# Fitting a minibinder to the loops of DsrE

A phenylalanine on a loop is the most distinctive residue of this site on DsrE, a protein from Aquificota. The surrounding loops and helices mix aromatic and aliphatic side chains with polar and charged ones.

Target sequence: MAKKKVVSIIKSNPFGWKTFEALRQAVGMALDHQVSVVFMRDGVFALTNWNPNLIGVPSFDKSIEALGMLNARIIVNKECLGDRGITKLKDFGVEIEILSKNEICQIINEAEVVITW

Starting minibinder, 75 residues: GDDLVALLGAVDLSDAPRIIQEILRRAGDVPEAAAQLRALLRRIAAAFPPEALRRLLRAMERAIDEVEEEDRRRQ

Predicted structure:
């Protein structure tokens, strides 16, 4: 059974359920595939120190921790953080890679499957 | 309630102030719709550090204030 390189791009802000669902799907795919989760645009707010439960969205902590345990890559766009004045990310206890637009483009170009949210 | 959260999740946040005004201008009861939107903004502000969304939240509050003032002048 062939492992695939999957990139899941999260562009939507975290106020709705898309971010939670995207992370759940990524965990499921990481069982069988090489998964990279890329946060960009308004999606980068998901990685700040905030409390989703206060707006009725489940916490992302368990999914992000599971991605780390499954050796998925968790990537956030540097330019999108700068554009939004985000200087500090929440400490999820897993590695989060802060990469440039060009570095992310290379990862996408190497992917066999690209999913957007 | 949850419809407004879903709506914000579907839009580019840079457009949110304008979209809020379009919603309010079409509301049958502008003061009531504005109160519901402010309640949502309070929940968002409580969920996020103020700096992370401060400028955006202030722009949305200003957009609400603007439509309420327009509505008052028509009454």
């Amino acid at each position: 059974m062939a492992k695939k390189k999957v990139v899941s791009i999260i562009k939507s802000n975290p106020f709705g359920w898309k971010t939670f669902e995207a992370l759940r799907q990524a965990v499921g795919m990481a069982l069988d595939h090489q998964v990279s989760v890329v946060f960009m645009r308004d999606g980068v707010f998901a990685l700040t120190n905030w409390n989703p439960n206060l707006i009725g969205v489940p916490s992302f902590d368990k999914s992000i921790e599971a991605l780390g345990m499954l050796n998925a890559r968790i990537i956030v766009n540097k330019e999108c953080l700068g554009d939004r004045g985000i200087t500090k990310l929440k400490d999820f206890g897993v590695e989060i890679e802060i990469l440039s637009k060009n570095e992310i483009c290379q990862i996408i170009n190497e992917a066999e499957v690209v999913i957007t949210w | 309630g949850d419809d407004l959260v879903a709506l914000l999740g579907a839009v580019d946040l840079s457009d949110a102030p304008r979209i809020i005004q379009e919603i309010l201008r079409r509301a049958g009861d502008v003061p009531e719709a504005a109160a519901q939107l402010r309640a949502l903004l309070r929940r968002i502000a409580a969920a996020f550090p103020p700096e992370a969304l401060r400028r955006l939240l202030r722009a949305m509050e200003r957009a609400i204030d603007e439509v309420e003032e327009e509505d008052r002048r028509r009454q």

Every structure and outcome here was computed, and none was measured. Each variant was made from the best design so far and compared with it.

## 1. G9S

Serine replaced Gly9 in helix 1 of the binder. The starting design could not be placed reliably on the target, so the glycine had no assignable partners. The variant scored about level with the start and was not kept. Its placement was also uncertain.

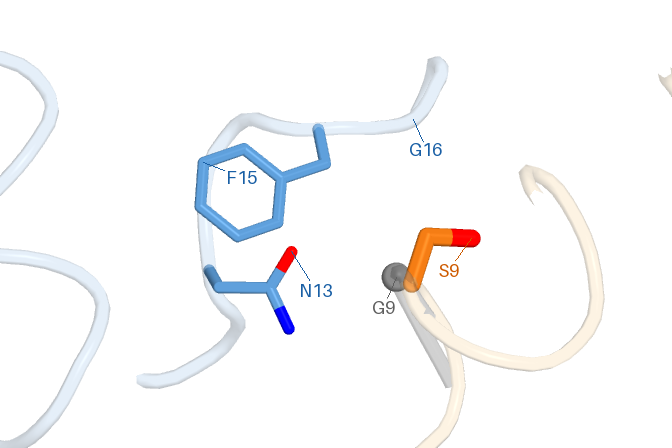
G9S beside target Asn13, Phe15 and Gly16, with the old side chain in gray, the new one in orange and target residues in blue. Throughout, dashed lines are the polar contacts of just the one model drawn; a bond that most other predictions lack is treated as absent in the text.

## 2. F48D and A52S

Binder Phe48, in a loop, became aspartate, and Ala52 in helix 4 became serine; neither had known contacts. The pair scored below the start, again without a dependable binding mode. Trading an aromatic ring for a charge may have removed useful nonpolar surface, but the two substitutions were not separated.

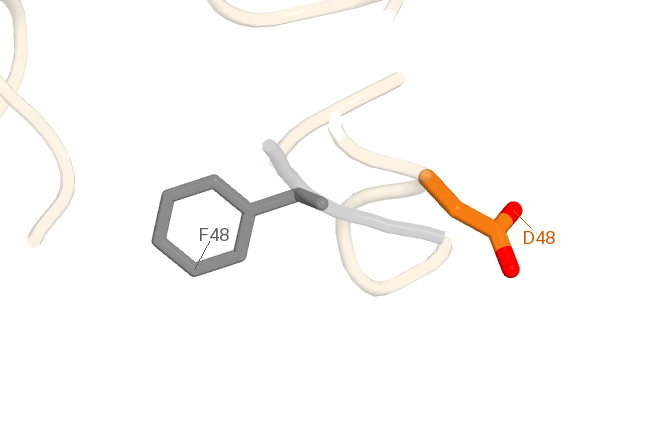
F48D, with the old binder laid onto the new pose and no target residue near enough to draw.

## 3. L13V

Leu13 in binder helix 2, its partners undefined, was shortened to valine. This was predicted to diminish binding. No trustworthy complex emerged, so contacts could not explain the loss.

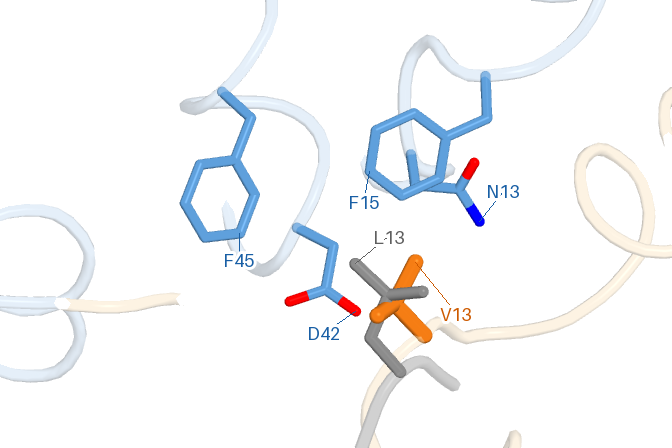
L13V with target Asn13, Phe15, Asp42 and Phe45.

## 4. A47I

Isoleucine took the place of Ala47 in binder helix 3, another residue without established contacts. The variant was inferior to the start by the score, and its position stayed unresolved. A bulky, β-branched residue generally suits a helix less well than alanine, which may have contributed.

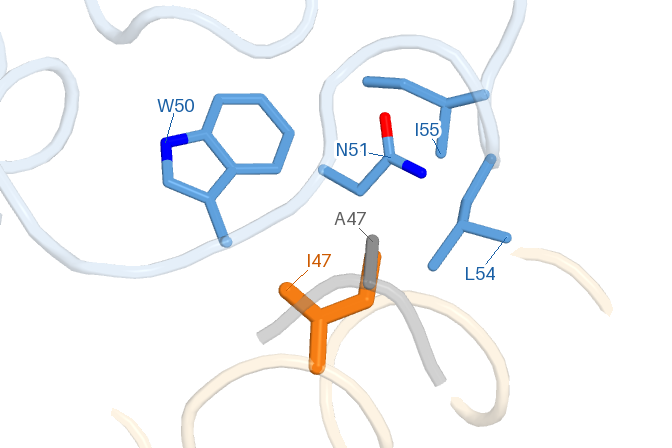
A47I near target Trp50, Asn51, Leu54 and Ile55.

## 5. L56R

Leu56 in binder helix 4, likewise without assigned partners, became arginine. The variant scored above the start and became the best design so far.

The binder now had a well-defined position, with Arg56 close to target Arg84. Two neighbouring positive charges do not explain a gain. Possibly a polar residue here discouraged competing arrangements that the leucine had allowed.

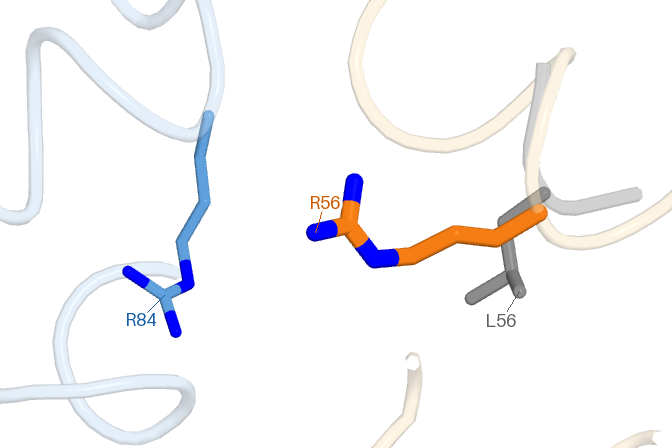
L56R next to target Arg84.

## 6. L8P

Binder Leu8 in helix 1, which made a backbone hydrogen bond to target Asn13, was changed to proline. The substitution was expected to reduce affinity sharply, and the defined binding mode disappeared. Proline lacks an amide hydrogen and restricts the backbone, so it probably distorted the stretch that met the target loop.

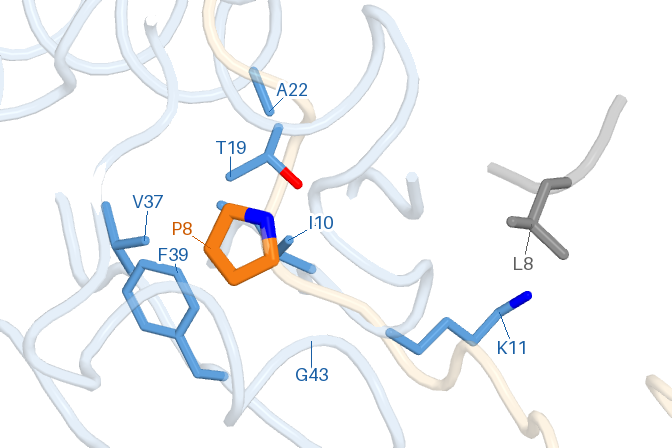
L8P laid onto the earlier design's pose, with target residues including Ile10, Lys11, Thr19 and Phe39.

## 7. A46E and A52S

Glutamate replaced binder Ala46 in helix 3, which grazed target Leu54, and serine replaced Ala52, which lightly touched target Phe45 and Arg84. The variant scored far below the best design so far and could not be placed with confidence. Both substitutions put polar groups beside nonpolar target residues, and either or both could have been responsible.

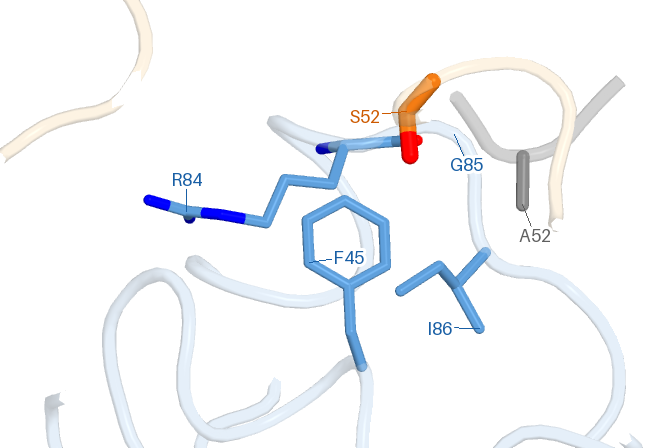
A52S laid onto the earlier design's pose, with target Phe45, Arg84, Gly85 and Ile86.

## 8. L13D

Aspartate replaced binder Leu13, which now lay against target Asn13, Phe15, Asp42 and Phe45 and made a backbone hydrogen bond to Asp42. This was predicted to diminish binding greatly. No reliable complex remained. A carboxylate would probably be costly to bury beside two aromatic rings, and target Asp42 would repel it.

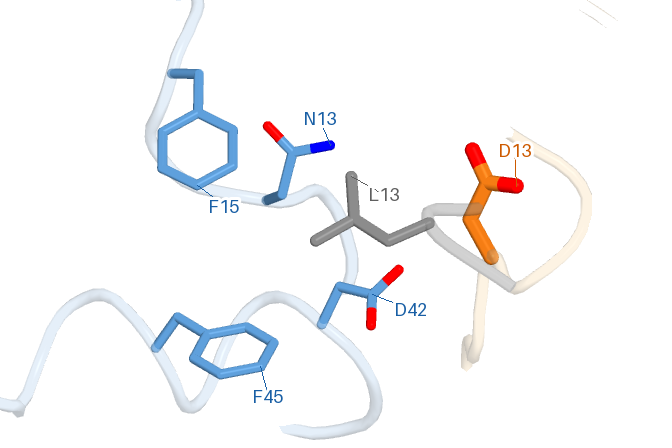
L13D on the earlier design's pose, among target Asn13, Phe15, Asp42 and Phe45.

## 9. L13K and L53V

Binder Leu13 became lysine, and Leu53 in helix 4 became valine. Both leucines had rested against target Phe15 and Phe45. By the score the variant was far inferior, and its placement became uncertain. Lysine could in principle pair with target Asp42, but the two substitutions together probably stripped too much nonpolar cover from the rings.

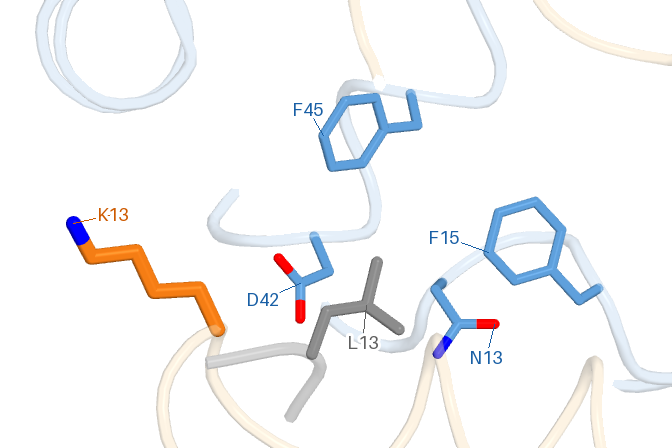
L13K on the earlier design's pose, with target Asn13, Phe15, Asp42 and Phe45.

## 10. L13V

Valine was tried again at binder position 13, now in the Arg56 design, where leucine contacted both target phenylalanines. It scored far below that design, and the binder lost its settled position. Hydrophobicity alone was apparently insufficient: valine is shorter and branches nearer the backbone, so it may not reach the rings.

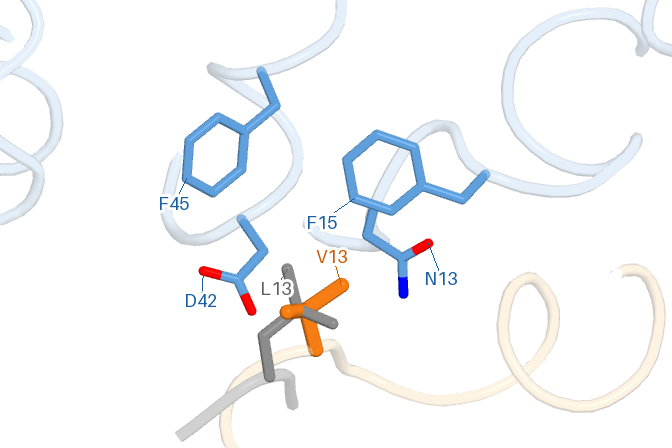
L13V amid target Asn13, Phe15, Asp42 and Phe45.

## 11. A47H

Histidine replaced binder Ala47, which sat against target Leu54 and shared a main-chain hydrogen bond with target Asn51. The change was expected to reduce affinity, and it left no dependable contacts to inspect. Since isoleucine had also scored below alanine, the close approach of the two backbones probably left room for only a small side chain.

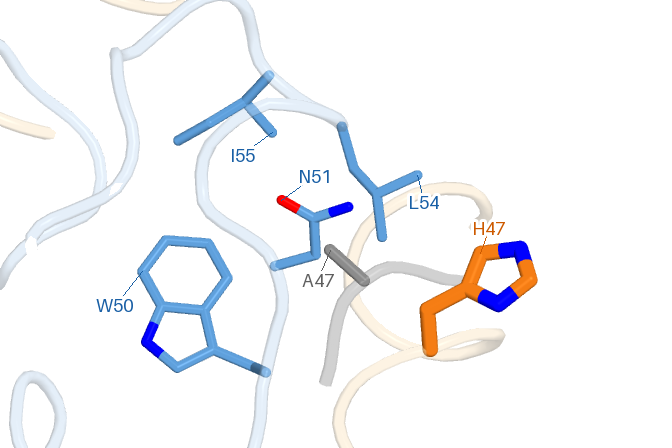
A47H beside target Trp50, Asn51, Leu54 and Ile55.

## 12. V5Q

Binder Val5 in helix 1, which only brushed target Phe15 and Gly16, became glutamine. This was predicted to boost binding greatly, and it was carried forward alongside Arg56.

Gln5 formed hydrogen bonds to the backbone of target Phe15 and Ile55. Its longer, amide-tipped side chain apparently bridged two parts of the site, using main-chain groups that a valine side chain cannot bond to.

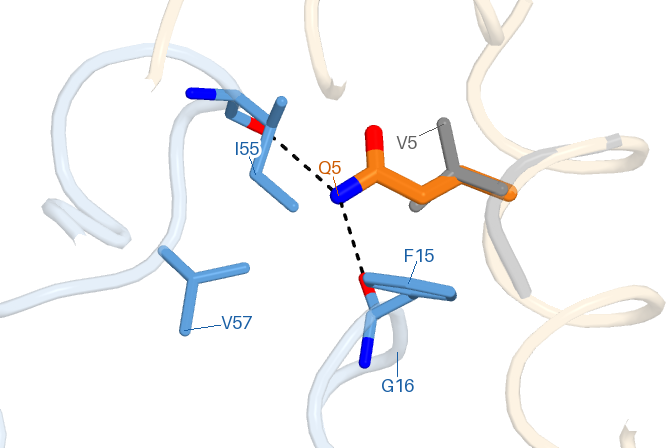
V5Q with target Phe15, Gly16, Ile55 and Val57.

## 13. R56K

Lysine replaced binder Arg56, the neighbour of target Arg84. The variant scored below the best design so far. Lys56 made marginal contact with target Asp42, and binder Phe48 gained contact with target Pro14, neither of which explains the decline. Arginine had outscored both leucine and lysine, suggesting that its guanidinium group or reach mattered beyond its charge.

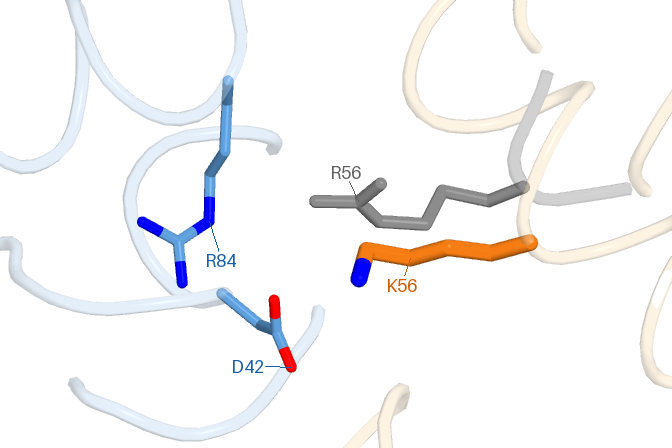
R56K near target Asp42 and Arg84.

## 14. L13V

With Gln5 in place, valine was again substituted for binder Leu13, which still contacted target Asn13, Phe15, Asp42 and Phe45. The result was far inferior by the score. The binder shifted, and Val13 had no consistent partner on the target. The added hydrogen bonds from helix 1 evidently could not make up for the leucine's fit.

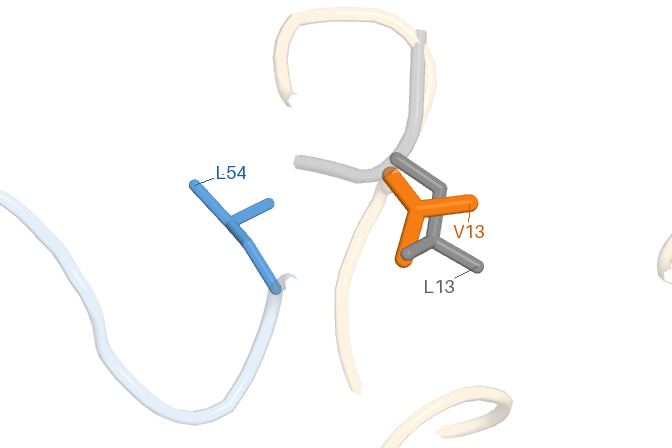
L13V, with the old binder laid onto the new pose and target Leu54 shown.

## 15. A10Q and R43K

Binder Ala10 in helix 1, which had no regular target contact, became glutamine. Arg43 in helix 3, which skimmed target Leu54 and Ile55, became lysine. Together they were expected to enhance affinity, and both were kept.

Gln10 just reached target Lys18, while Lys43 settled against target Ile55. The methylene chain of lysine may suit that nonpolar patch, but neither substitution was tested alone, so the credit belongs to the pair.

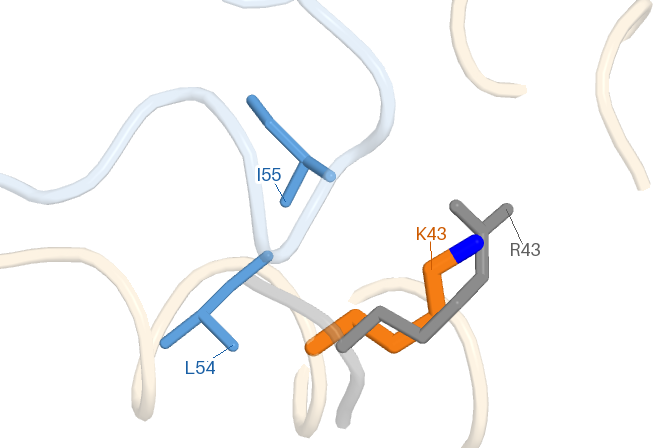
R43K alongside target Leu54 and Ile55.

## 16. Q5Y and A46Y

Tyrosines replaced binder Gln5 and Ala46. The glutamine had lain against target Phe15 and bonded to the backbone of Phe15 and Ile55, while the alanine had grazed target Leu54. This variant scored far below the best design so far.

Tyr5 leaned on target Ile55, Tyr46 on target Leu54, and binder Ala47 gained contact with target Trp50. The glutamine's hydrogen bonds were gone, however. Their loss probably outweighed the new packing, although Tyr46 may have carried its own cost.

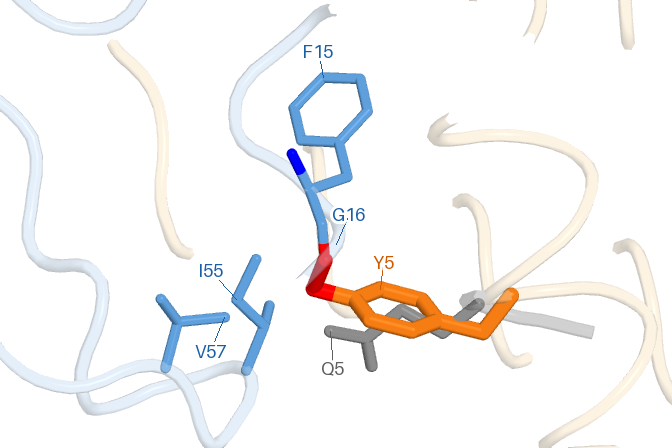
Q5Y among target Phe15, Gly16, Ile55 and Val57.

## 17. G9N and L13A

Asparagine replaced binder Gly9, which lightly touched target Ser12, Asn13, Phe15 and Gly16, and alanine replaced Leu13 beside target Phe15 and Phe45. The pair was predicted to diminish binding severely, and no clear binding mode survived. Truncating the leucine was the likelier cause, given the other results at position 13, but the asparagine's effect could not be isolated.

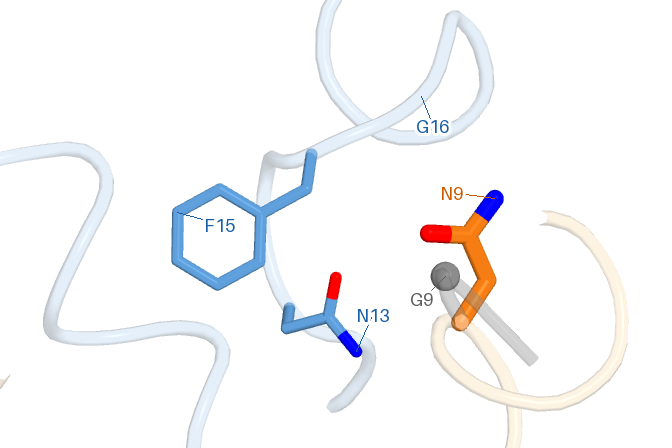
G9N next to target Asn13, Phe15 and Gly16.

## 18. G9S

Binder Gly9, still in light contact with the target loop around Phe15, was changed to serine. The variant was superior by the score and became the best design so far.

Ser9 rested against target Phe15, so it may have filled a small gap, and it may also have steadied the helix. The same substitution had made no clear difference in the starting design, perhaps because so small a contact helps only once the binder is well seated.

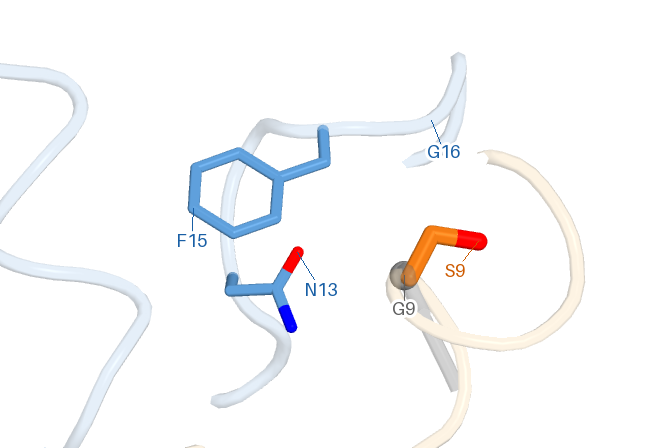
G9S with target Asn13, Phe15 and Gly16.

## 19. I44V and R55T

Valine replaced binder Ile44 in helix 3, which contacted target Phe15. Threonine replaced Arg55 in helix 4, which hydrogen-bonded to the backbone of target Asp83. The pair was expected to reduce affinity substantially and was not kept.

Val44 still met Phe15, but Thr55 had no lasting target contact, and binder Pro49 lost its packing against target Thr48. Threonine was probably too short to replace the arginine's bond, though the smaller residue at position 44 may also have contributed.

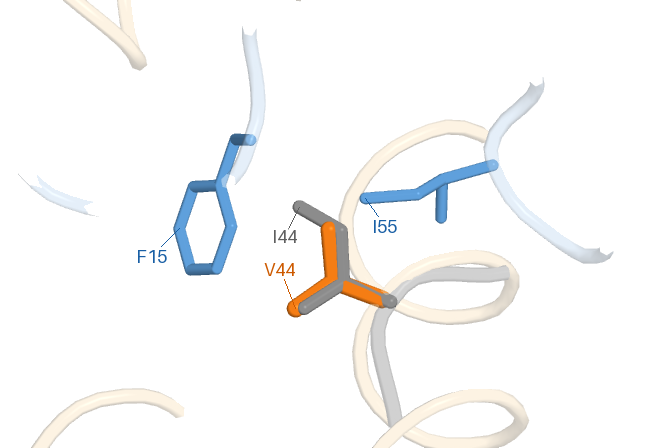
I44V beside target Phe15 and Ile55.

## What this target wants from a binder

The best design overall was variant 18, carrying V5Q, G9S, A10Q, R43K and L56R. It scored far above the start and had a confidently predicted interface.

Final sequence: GDDLQALLSQVDLSDAPRIIQEILRRAGDVPEAAAQLRALLRKIAAAFPPEALRRRLRAMERAIDEVEEEDRRRQ

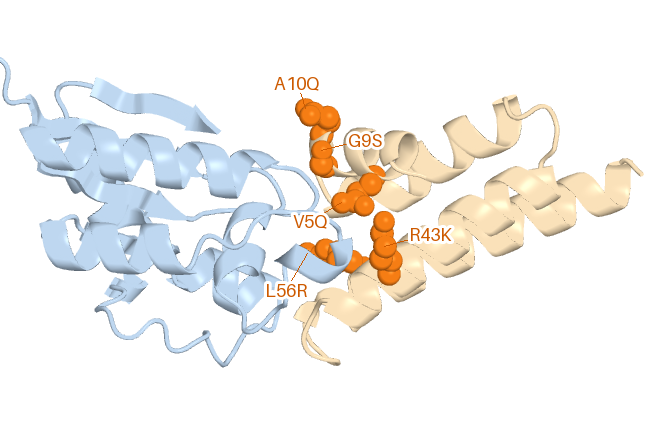
The whole final complex, with the target in pale blue, the binder in pale orange and side chains that differ from the start as orange spheres.

The predictions favored nonpolar cover around target Phe15 and Phe45. Binder Leu13, Phe48 and Leu53 contacted both rings, while Leu8, Ile44 and the small Ser9 added contacts to Phe15. The evidence was strongest for leucine at position 13, where even valine consistently scored lower.

Around that core, they favored hydrogen bonds to the target's backbone: glutamine at binder position 5 reaching Phe15 and Ile55, a small alanine at 47 whose main chain met Asn51, and probably arginine at 55 reaching Asp83. Binder Asp12 formed a salt bridge with target Arg41 but was never varied. Arginine was preferred at 56 for reasons the contacts left unclear, and Gln10 and Lys43 were supported only as a pair.

The predictions disfavored a shorter or charged residue at binder position 13, proline at 8 and bulk at 47. Less certainly, because the evidence came from paired substitutions, they also argued against aspartate at 48, larger residues at 46, serine at 52, and trading the hydrogen bonds of Gln5 for aromatic packing.